# Editing an antibody Fv against ChaB

The target was the cation transport regulator ChaB.

Target sequence: MPYKSRSALPEAVKSHLPKHAQDIYLAAFNHAWEEYKNPEDRRGDESREEVAHKVAWAAVKQKYQKSGDDWVEK

Starting Fv, numbered sequentially along each chain: VH: QVQLVQSGAEVKKPGSSVKVSCKASGGSDGIYRDSWVRQAPGQGLEWMGRILPIISKANYAQKFQGRVTITADKSTSTAYMELSSLRSEDTAVYYCARALYDFTGPSYYYYAYVWGQGTAVTVSS VL: DIQMTQSPSSLSASVGDRVTITCRASQSIDDDLSWYQQKPGKAPKLLIYAASNLHSGVPSRFSGSGSGTDFTLTITSLQPEDFATYYCQQRYSSPHTFGQGTKVEIK

The two are predicted to dock like this:
Amino acid sequence: MPYKSRSALPEAVKSHLPKHAQDIYLAAFNHAWEEYKNPEDRRGDESREEVAHKVAWAAVKQKYQKSGDDWVEK
Amino acid sequence: QVQLVQSGAEVKKPGSSVKVSCKASGGSDGIYRDSWVRQAPGQGLEWMGRILPIISKANYAQKFQGRVTITADKSTSTAYMELSSLRSEDTAVYYCARALYDFTGPSYYYYAYVWGQGTAVTVSS
Amino acid sequence: DIQMTQSPSSLSASVGDRVTITCRASQSIDDDLSWYQQKPGKAPKLLIYAASNLHSGVPSRFSGSGSGTDFTLTITSLQPEDFATYYCQQRYSSPHTFGQGTKVEIK
Repeated sequence: MPYKSRSALPEAVKSHLPKHAQDIYLAAFNHAWEEYKNPEDRRGDESREEVAHKVAWAAVKQKYQKSGDDWVEK
Repeated sequence: QVQLVQSGAEVKKPGSSVKVSCKASGGSDGIYRDSWVRQAPGQGLEWMGRILPIISKANYAQKFQGRVTITADKSTSTAYMELSSLRSEDTAVYYCARALYDFTGPSYYYYAYVWGQGTAVTVSS
Repeated sequence: DIQMTQSPSSLSASVGDRVTITCRASQSIDDDLSWYQQKPGKAPKLLIYAASNLHSGVPSRFSGSGSGTDFTLTITSLQPEDFATYYCQQRYSSPHTFGQGTKVEIK
């Protein structure tokens, strides 16, 4: 399901990412959610949600890295 | 902005394989997909498959099942398409195309879609 | 596989004319439809994505409309550089099939 705002994001995302990283996550997730809506584009065992979450985290990791329990800009 | 440069034309014998490269330059950071499309002489466009390199996910048209492999080397920003067991009907121009989305910039959305110049592959005995 | 049928297969028009090309999908593809322009010996170029969104750098005389199964590309004032073949493509479901093309000739 697409997310309407940062407040709707999963708690693991909201509690561990700074606001800009959450915005990246939100945009990337919602885009991938629509792009991979059809099962034919997801061949294999991955669900629509799994693909969208993978893309969202990959997008965040382009600019942010984990430092202890926090995420910081690279 | 993003430019895609493909490897040069190839002449192949039936039963052999061809591997076409597609190198990107001038691109921004972002999430991208590389698609491969071919065009036989005098014919329309035919989608072959695509790859999403950031999660190493590729999918292919069923017609090419078992004969096509699409890969990517993120360190060189290069995509590859390999087609094996070549036949005369595989004679075509092979294109790569990149859809680019940049979620890390000030606007959080950016869309660019660019094509490579094409690689002519001729399969003849 | 989703079949994409373009109409007409070719047309002739004069500079300044309004040109309409249609594309029909064999099943609903929502708005996941792109339009491309291809000139002889050149790679295709994206004109319209998601049925109605103009790609960056494309002249405003190009527009797209439709959803579901019926889609239209319109050129409101045909220019000499618009002589080309036009393709639609559905991106709803793999394989992301193309229409057979529409050749636009300038009189």

All structures and binding outcomes described here were computed rather than measured.

## The CDR-H3 tip

Round 1 introduced VH F103->I/T104->P, and compared with the starting baseline, the variant showed a large loss of predicted affinity. VH F103 had lain against target helix residues A27, A28 and H31, and VH T104 against target I24 and K63. The variant could not be placed reliably on ChaB. Either the missing ring or proline's constraint on the loop could have been responsible.

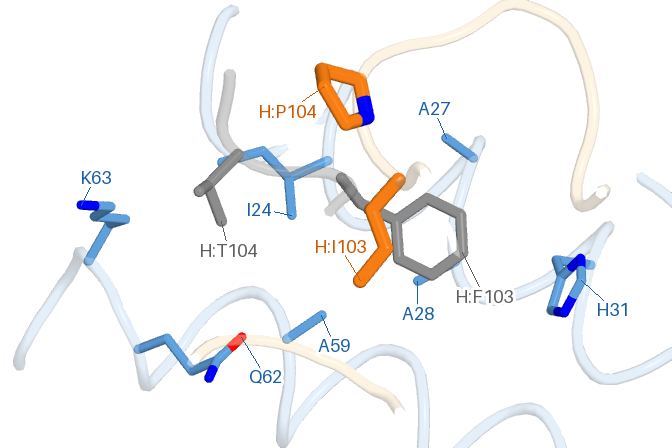
VH F103->I/T104->P laid onto the baseline pose, with old side chains gray, new ones orange, and target residues, including I24, A27, A28, H31 and K63, blue. In every panel, a dashed line is a polar contact in that particular model; the discussion ignores those that don't recur across predictions.

In round 2, VH F103->L alone left the modelled hold on the target much looser. No dependable binding arrangement emerged. Leucine is still hydrophobic, so the patch formed by target A27, A28 and H31 probably suited the broad, flat ring of phenylalanine in particular.

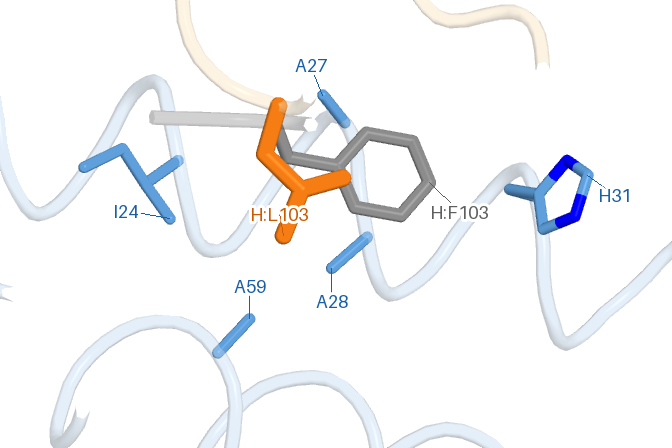
VH F103->L beside target I24, A27, A28, H31 and A59.

Round 3 examined VH T104->Y, and the result was a large predicted loss relative to the baseline. Threonine had fitted against target I24 and K63, where tyrosine may have been too bulky, although the variant's position was too uncertain to show a clash.

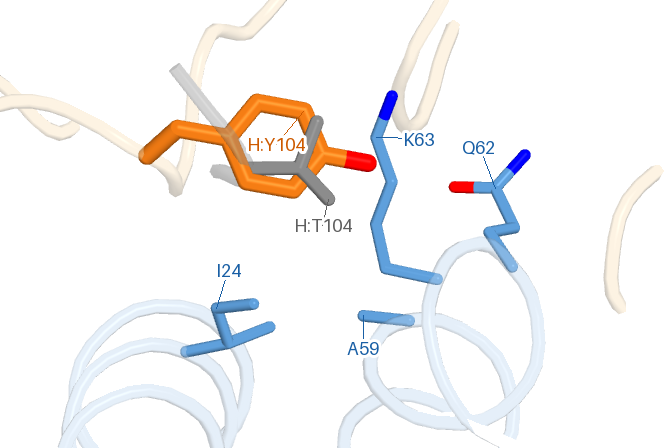
VH T104->Y beside target I24, A59, Q62 and K63.

## CDR-L3 and the neighbouring VH loops

In round 4, computed binding strength for VH F103->L with VL S93->H/S94->Y seemed far lower than for the baseline. VL S93 had rested on target N38, while VL S94 touched target E40 and hydrogen-bonded to D41. The new contacts could not be established. Because the VH edit had been damaging alone, the round said little about the serines.

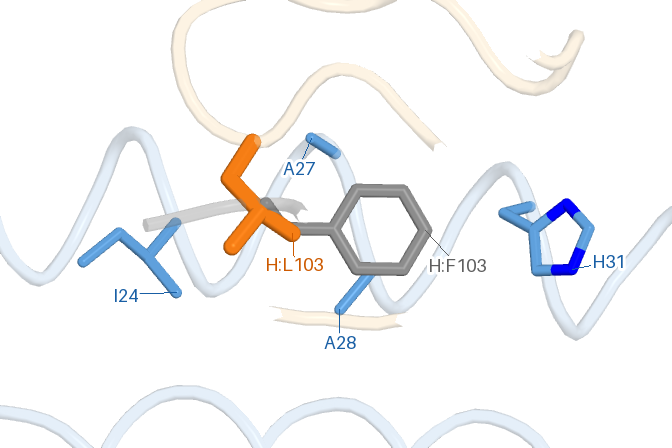
VH F103->L, one of the round's edits, beside target I24, A27, A28 and H31.

Round 5 set VL R91->H against the baseline, and the better predicted binder was, by far, the baseline. The arginine had made no consistent target contact and the variant had no well-defined placement, so contacts did not explain the result.

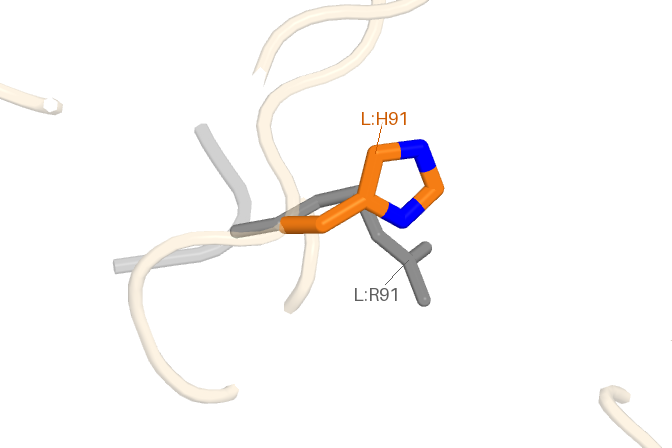
VL R91->H, with no target residue near enough to be drawn.

In round 6 the binder was changed by VL S93->G, and predicted binding was impaired. Where serine had leaned on target N38, glycine only grazed N38 and D41. Removing the side chain probably cost packing against this target loop and may have made CDR-L3 more flexible.

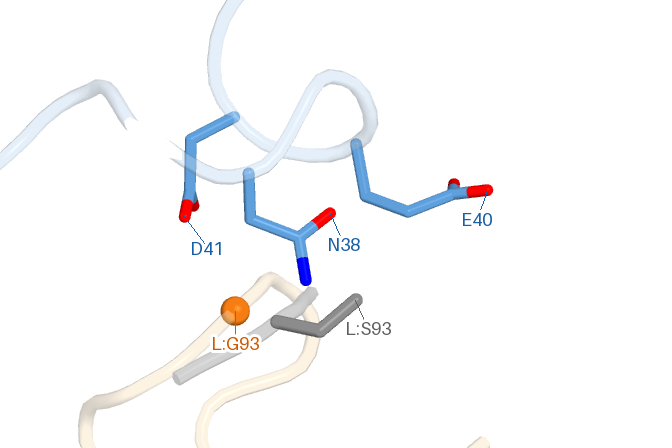
VL S93->G beside target N38, E40 and D41.

The round 7 binder, carrying VH R33->K/N59->S and VL S93->E, showed a steep fall in predicted affinity. VH R33 had formed a salt bridge with target E35, VH N59 had skimmed target E40 and D41, and VL S93 had met target N38. A new glutamate near that acidic loop may have been repelled, but the modelled complex was unreliable and no single edit could be blamed.

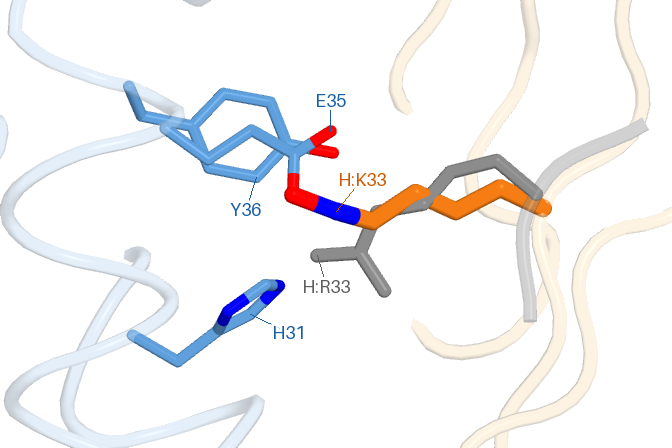
VH R33->K beside target H31, E35 and Y36.

In round 8, VH Y109->W with VL S94->M left the computed grip much looser. The tyrosine had touched target A27, and methionine could not reproduce the serine's hydrogen bond to target D41. Both replacements also added bulk, but without a trustworthy structure or single edits, the cause remained open.

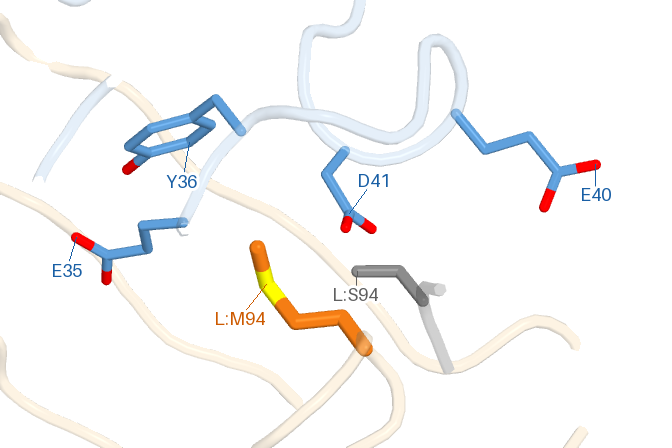
VL S94->M beside target E35, Y36, E40 and D41.

## CDR-H2 and the flank of CDR-H3

Round 9 examined VH K57->M, and the result was a large gain in predicted binding. Lysine had formed a salt bridge with target E46 and a hydrogen bond to the R43 backbone, while lying against R42. Methionine gave up both polar bonds and settled among target Y36, R42, R43 and V51. An uncharged, flexible side chain probably suited this partly hydrophobic, arginine-lined site better than another positive charge.

Elsewhere, VH N59 gained a hydrogen bond to the target E40 backbone and contact with D41, and VH Y108 reached target A27. The variant became the baseline.

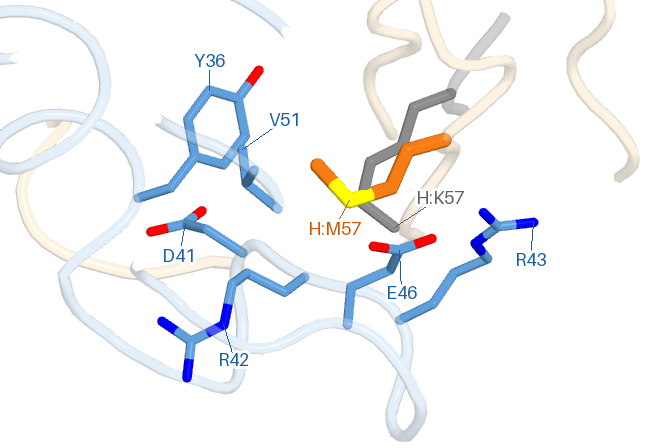
VH K57->M among target Y36, D41, R42, R43, E46 and V51.

In round 10, predicted binding strength for VH Y110->R seemed about level with the baseline. Neither side chain engaged the target consistently, and the variant was set aside.

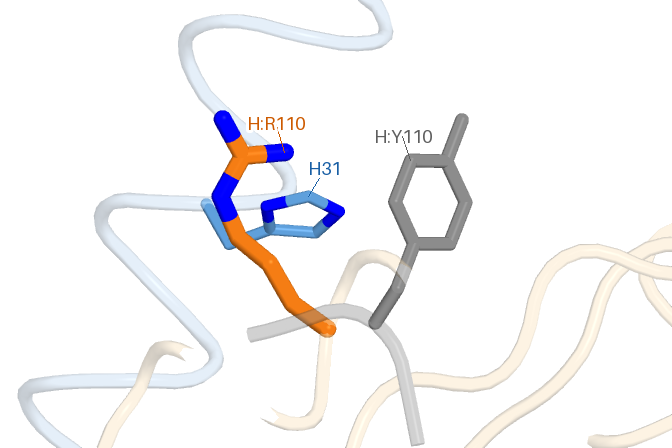
VH Y110->R near target H31.

Round 11 compared VH R50->M/Y110->R with the baseline, and the better predicted binder was the variant. VH R50 had formed salt bridges with target E35 and D41 and touched Y36, whereas methionine simply rested against D41. VH R33 gained a hydrogen bond to target Y36, and VL D30 came near the similarly charged target E34.

VH R110 still lacked a lasting contact and had been neutral alone, which pointed to VH position 50 as the source of the gain. Perhaps two arginines converging on target E35 had crowded or repelled each other. Both edits were carried forward.

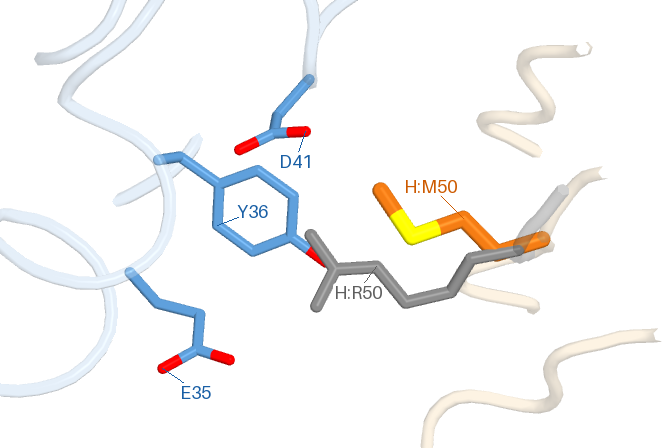
VH R50->M beside target E35, Y36 and D41.

## The rim of the interface

In round 12 the binder was changed by VL Y92->K, and a severe impairment of predicted binding followed. Tyrosine had covered target K37 and N38, with a backbone hydrogen bond to N38, whereas lysine only brushed target E34 and E35. The bond from VH R33 to target Y36 also disappeared, and VL D30 moved away from target E34. Losing the ring and introducing a positive charge near target K37 plausibly unsettled this edge.

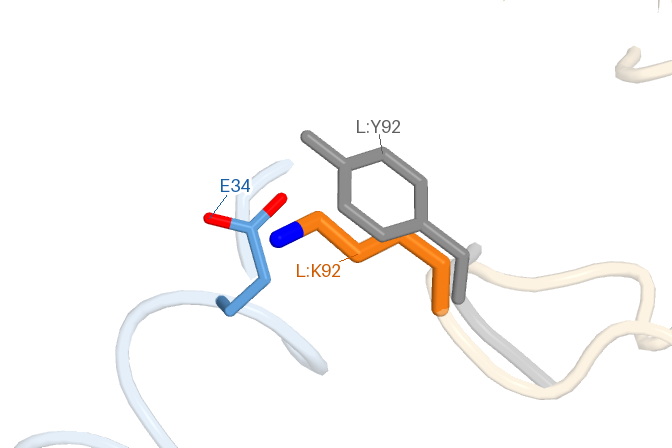
VL Y92->K near target E34, with the old binder laid onto the new pose.

The round 13 binder, carrying VH N59->D/T104->L, showed lower predicted affinity than the baseline. Aspartate lost the asparagine's hydrogen bond to the target E40 backbone and put a negative charge beside target D41, whose bond to VL S94 also vanished. Leucine gave up the threonine's contact with target K63 and scarcely reached target H20. Either edit could have contributed.

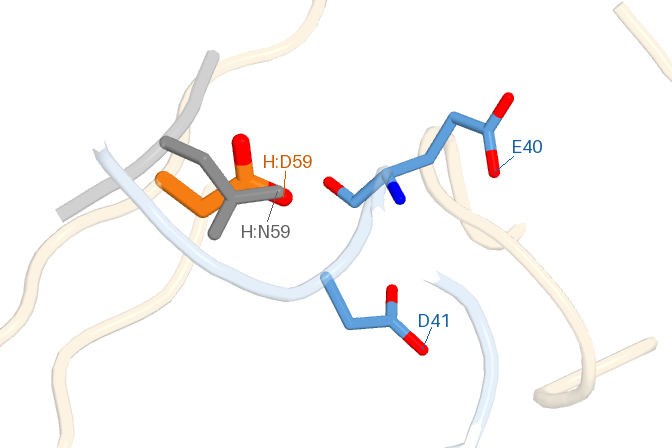
VH N59->D beside target E40 and D41.

In round 14, VH I54->L left the modelled hold much as it was. Leucine kept the contact with target A58 and added Q62, while VH D29 and I31 gained packing against target K63 and V55, respectively. These additions brought no evident benefit, and the edit was not kept.

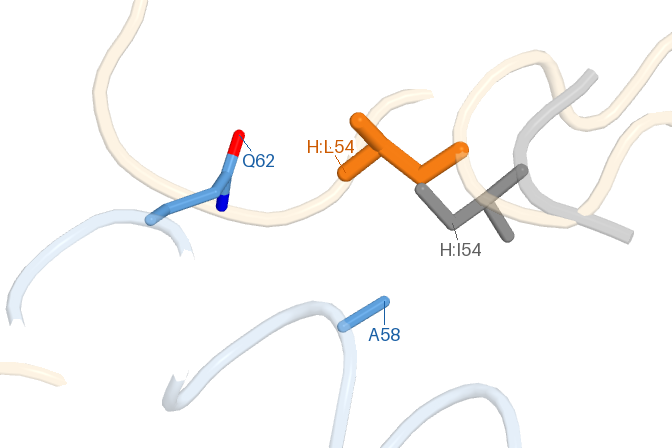
VH I54->L beside target A58 and Q62.

Round 15 examined VL Y92->W, and the predicted result was rough parity with the baseline. Tryptophan stayed against target K37 but lost the contacts with N38. VL D30 lost both its salt bridge to target K37 and its unfavorable approach to E34. Taken with round 12, this suggested that an aromatic surface against target K37 mattered more than which ring supplied it. Tyrosine was retained.

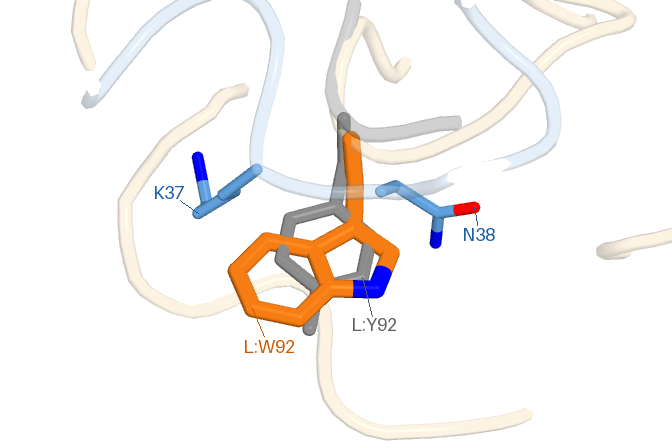
VL Y92->W beside target K37 and N38.

## Around target E35 and Y36

In round 16, computed binding strength for VH Y109->D with VL D32->R seemed about level with the baseline. VH position 109 lost its contact with target H31. VL D32 had paired with target K37 while sitting near the acidic E34; arginine instead hydrogen-bonded to the target E34 backbone and lay against E35 in a salt bridge. VL D30 also left the vicinity of target E34. Gains and losses may have cancelled, and neither edit was kept.

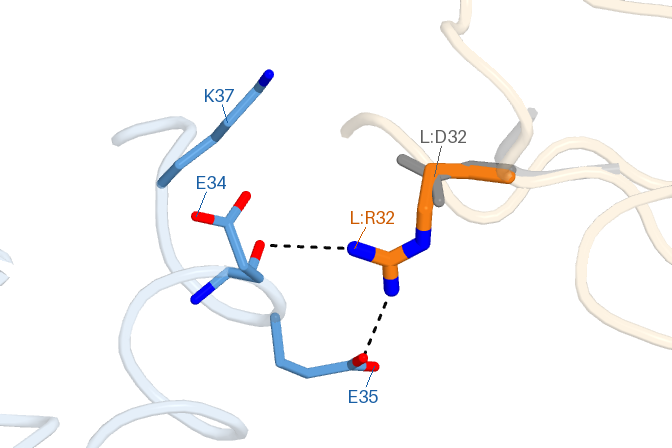
VL D32->R beside target E34, E35 and K37.

Round 17 set VH R33->Q/M50->R/D102->P against the baseline, and of the two, the variant was predicted to bind better. Glutamine exchanged the arginine's bonds to target E35 and Y36 for a hydrogen bond to target H31. Where methionine had only touched target D41, the restored VH R50 formed salt bridges with E35 and D41 and lay against Y36. VH position 102 had no regular contact before or after. VH I31 shifted from target A59 to A28 and H31, VH F103 left target A27 and A28, and VH D29 added packing against target K63.

As in round 11, one arginine between VH positions 33 and 50 appeared sufficient, although proline may also have helped by stiffening CDR-H3. No edit was isolated, and all three entered the baseline.

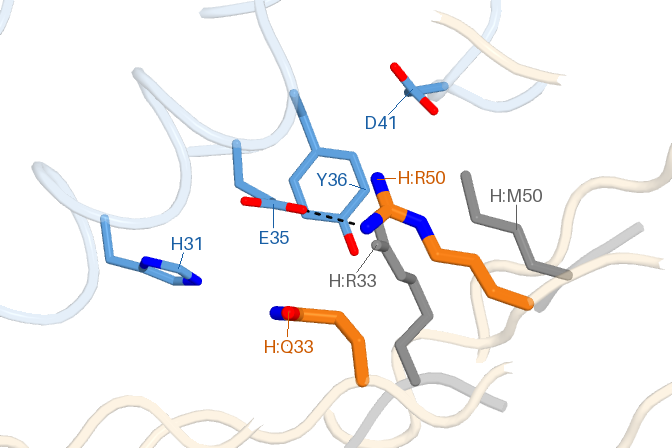
VH R33->Q/M50->R beside target H31, E35, Y36 and D41.

In round 18 the binder was changed by VH M57->R, and predicted binding weakened. Arginine kept contact with target Y36 and R43 and formed a salt bridge with E46, but lost R42 and V51 and brought its charge close to target R43 and K54. The hydrogen bonds from VH Q33 and N59 were lost too, as was the contact of VH R50 with target Y36. Like lysine, arginine seemed poorly suited to this basic site, so methionine stayed.

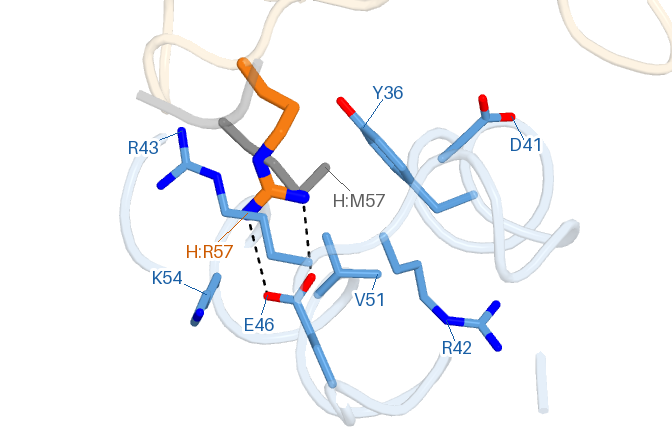
VH M57->R among target Y36, R42, R43, E46, V51 and K54.

## The interface as a whole

The best design came from round 17 and was predicted to bind far better than the start, with a confidently modelled interface. It carried VH R33->Q/K57->M/D102->P/Y110->R and an unchanged VL.

Final Fv: VH: QVQLVQSGAEVKKPGSSVKVSCKASGGSDGIYQDSWVRQAPGQGLEWMGRILPIISMANYAQKFQGRVTITADKSTSTAYMELSSLRSEDTAVYYCARALYPFTGPSYYRYAYVWGQGTAVTVSS VL: DIQMTQSPSSLSASVGDRVTITCRASQSIDDDLSWYQQKPGKAPKLLIYAASNLHSGVPSRFSGSGSGTDFTLTITSLQPEDFATYYCQQRYSSPHTFGQGTKVEIK

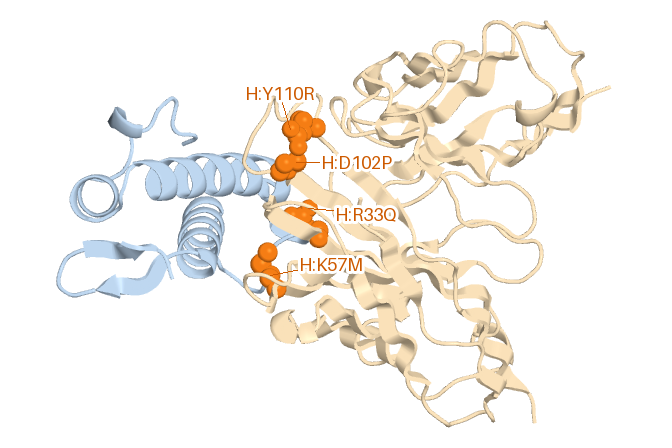
The final complex, with the target pale blue, the binder pale orange and side chains that differ from the start as orange spheres.

The predictions most clearly favored an uncharged, hydrophobic methionine at VH 57, set among target Y36, R42, R43 and V51. Facing target E35 and D41, they appeared to favor one arginine across VH 33 and 50, finally R50 accompanied by Q33. They also favored aromatic rings at VH 103, which ended against target I24 and A59, and at VL 92, against target K37. VL R91, which finally paired with target E35, was best retained.

Small polar side chains suited the target's N38 to D41 loop, directly shown for VL S93 and suggested only by combined edits for VL S94 and VH N59. VH 54 accepted isoleucine or leucine. The predictions argued against positive charge at VH 57 or VL 92, a bulky ring at VH 104, glycine at VL 93 and, less certainly, added negative charge near target E40 and D41.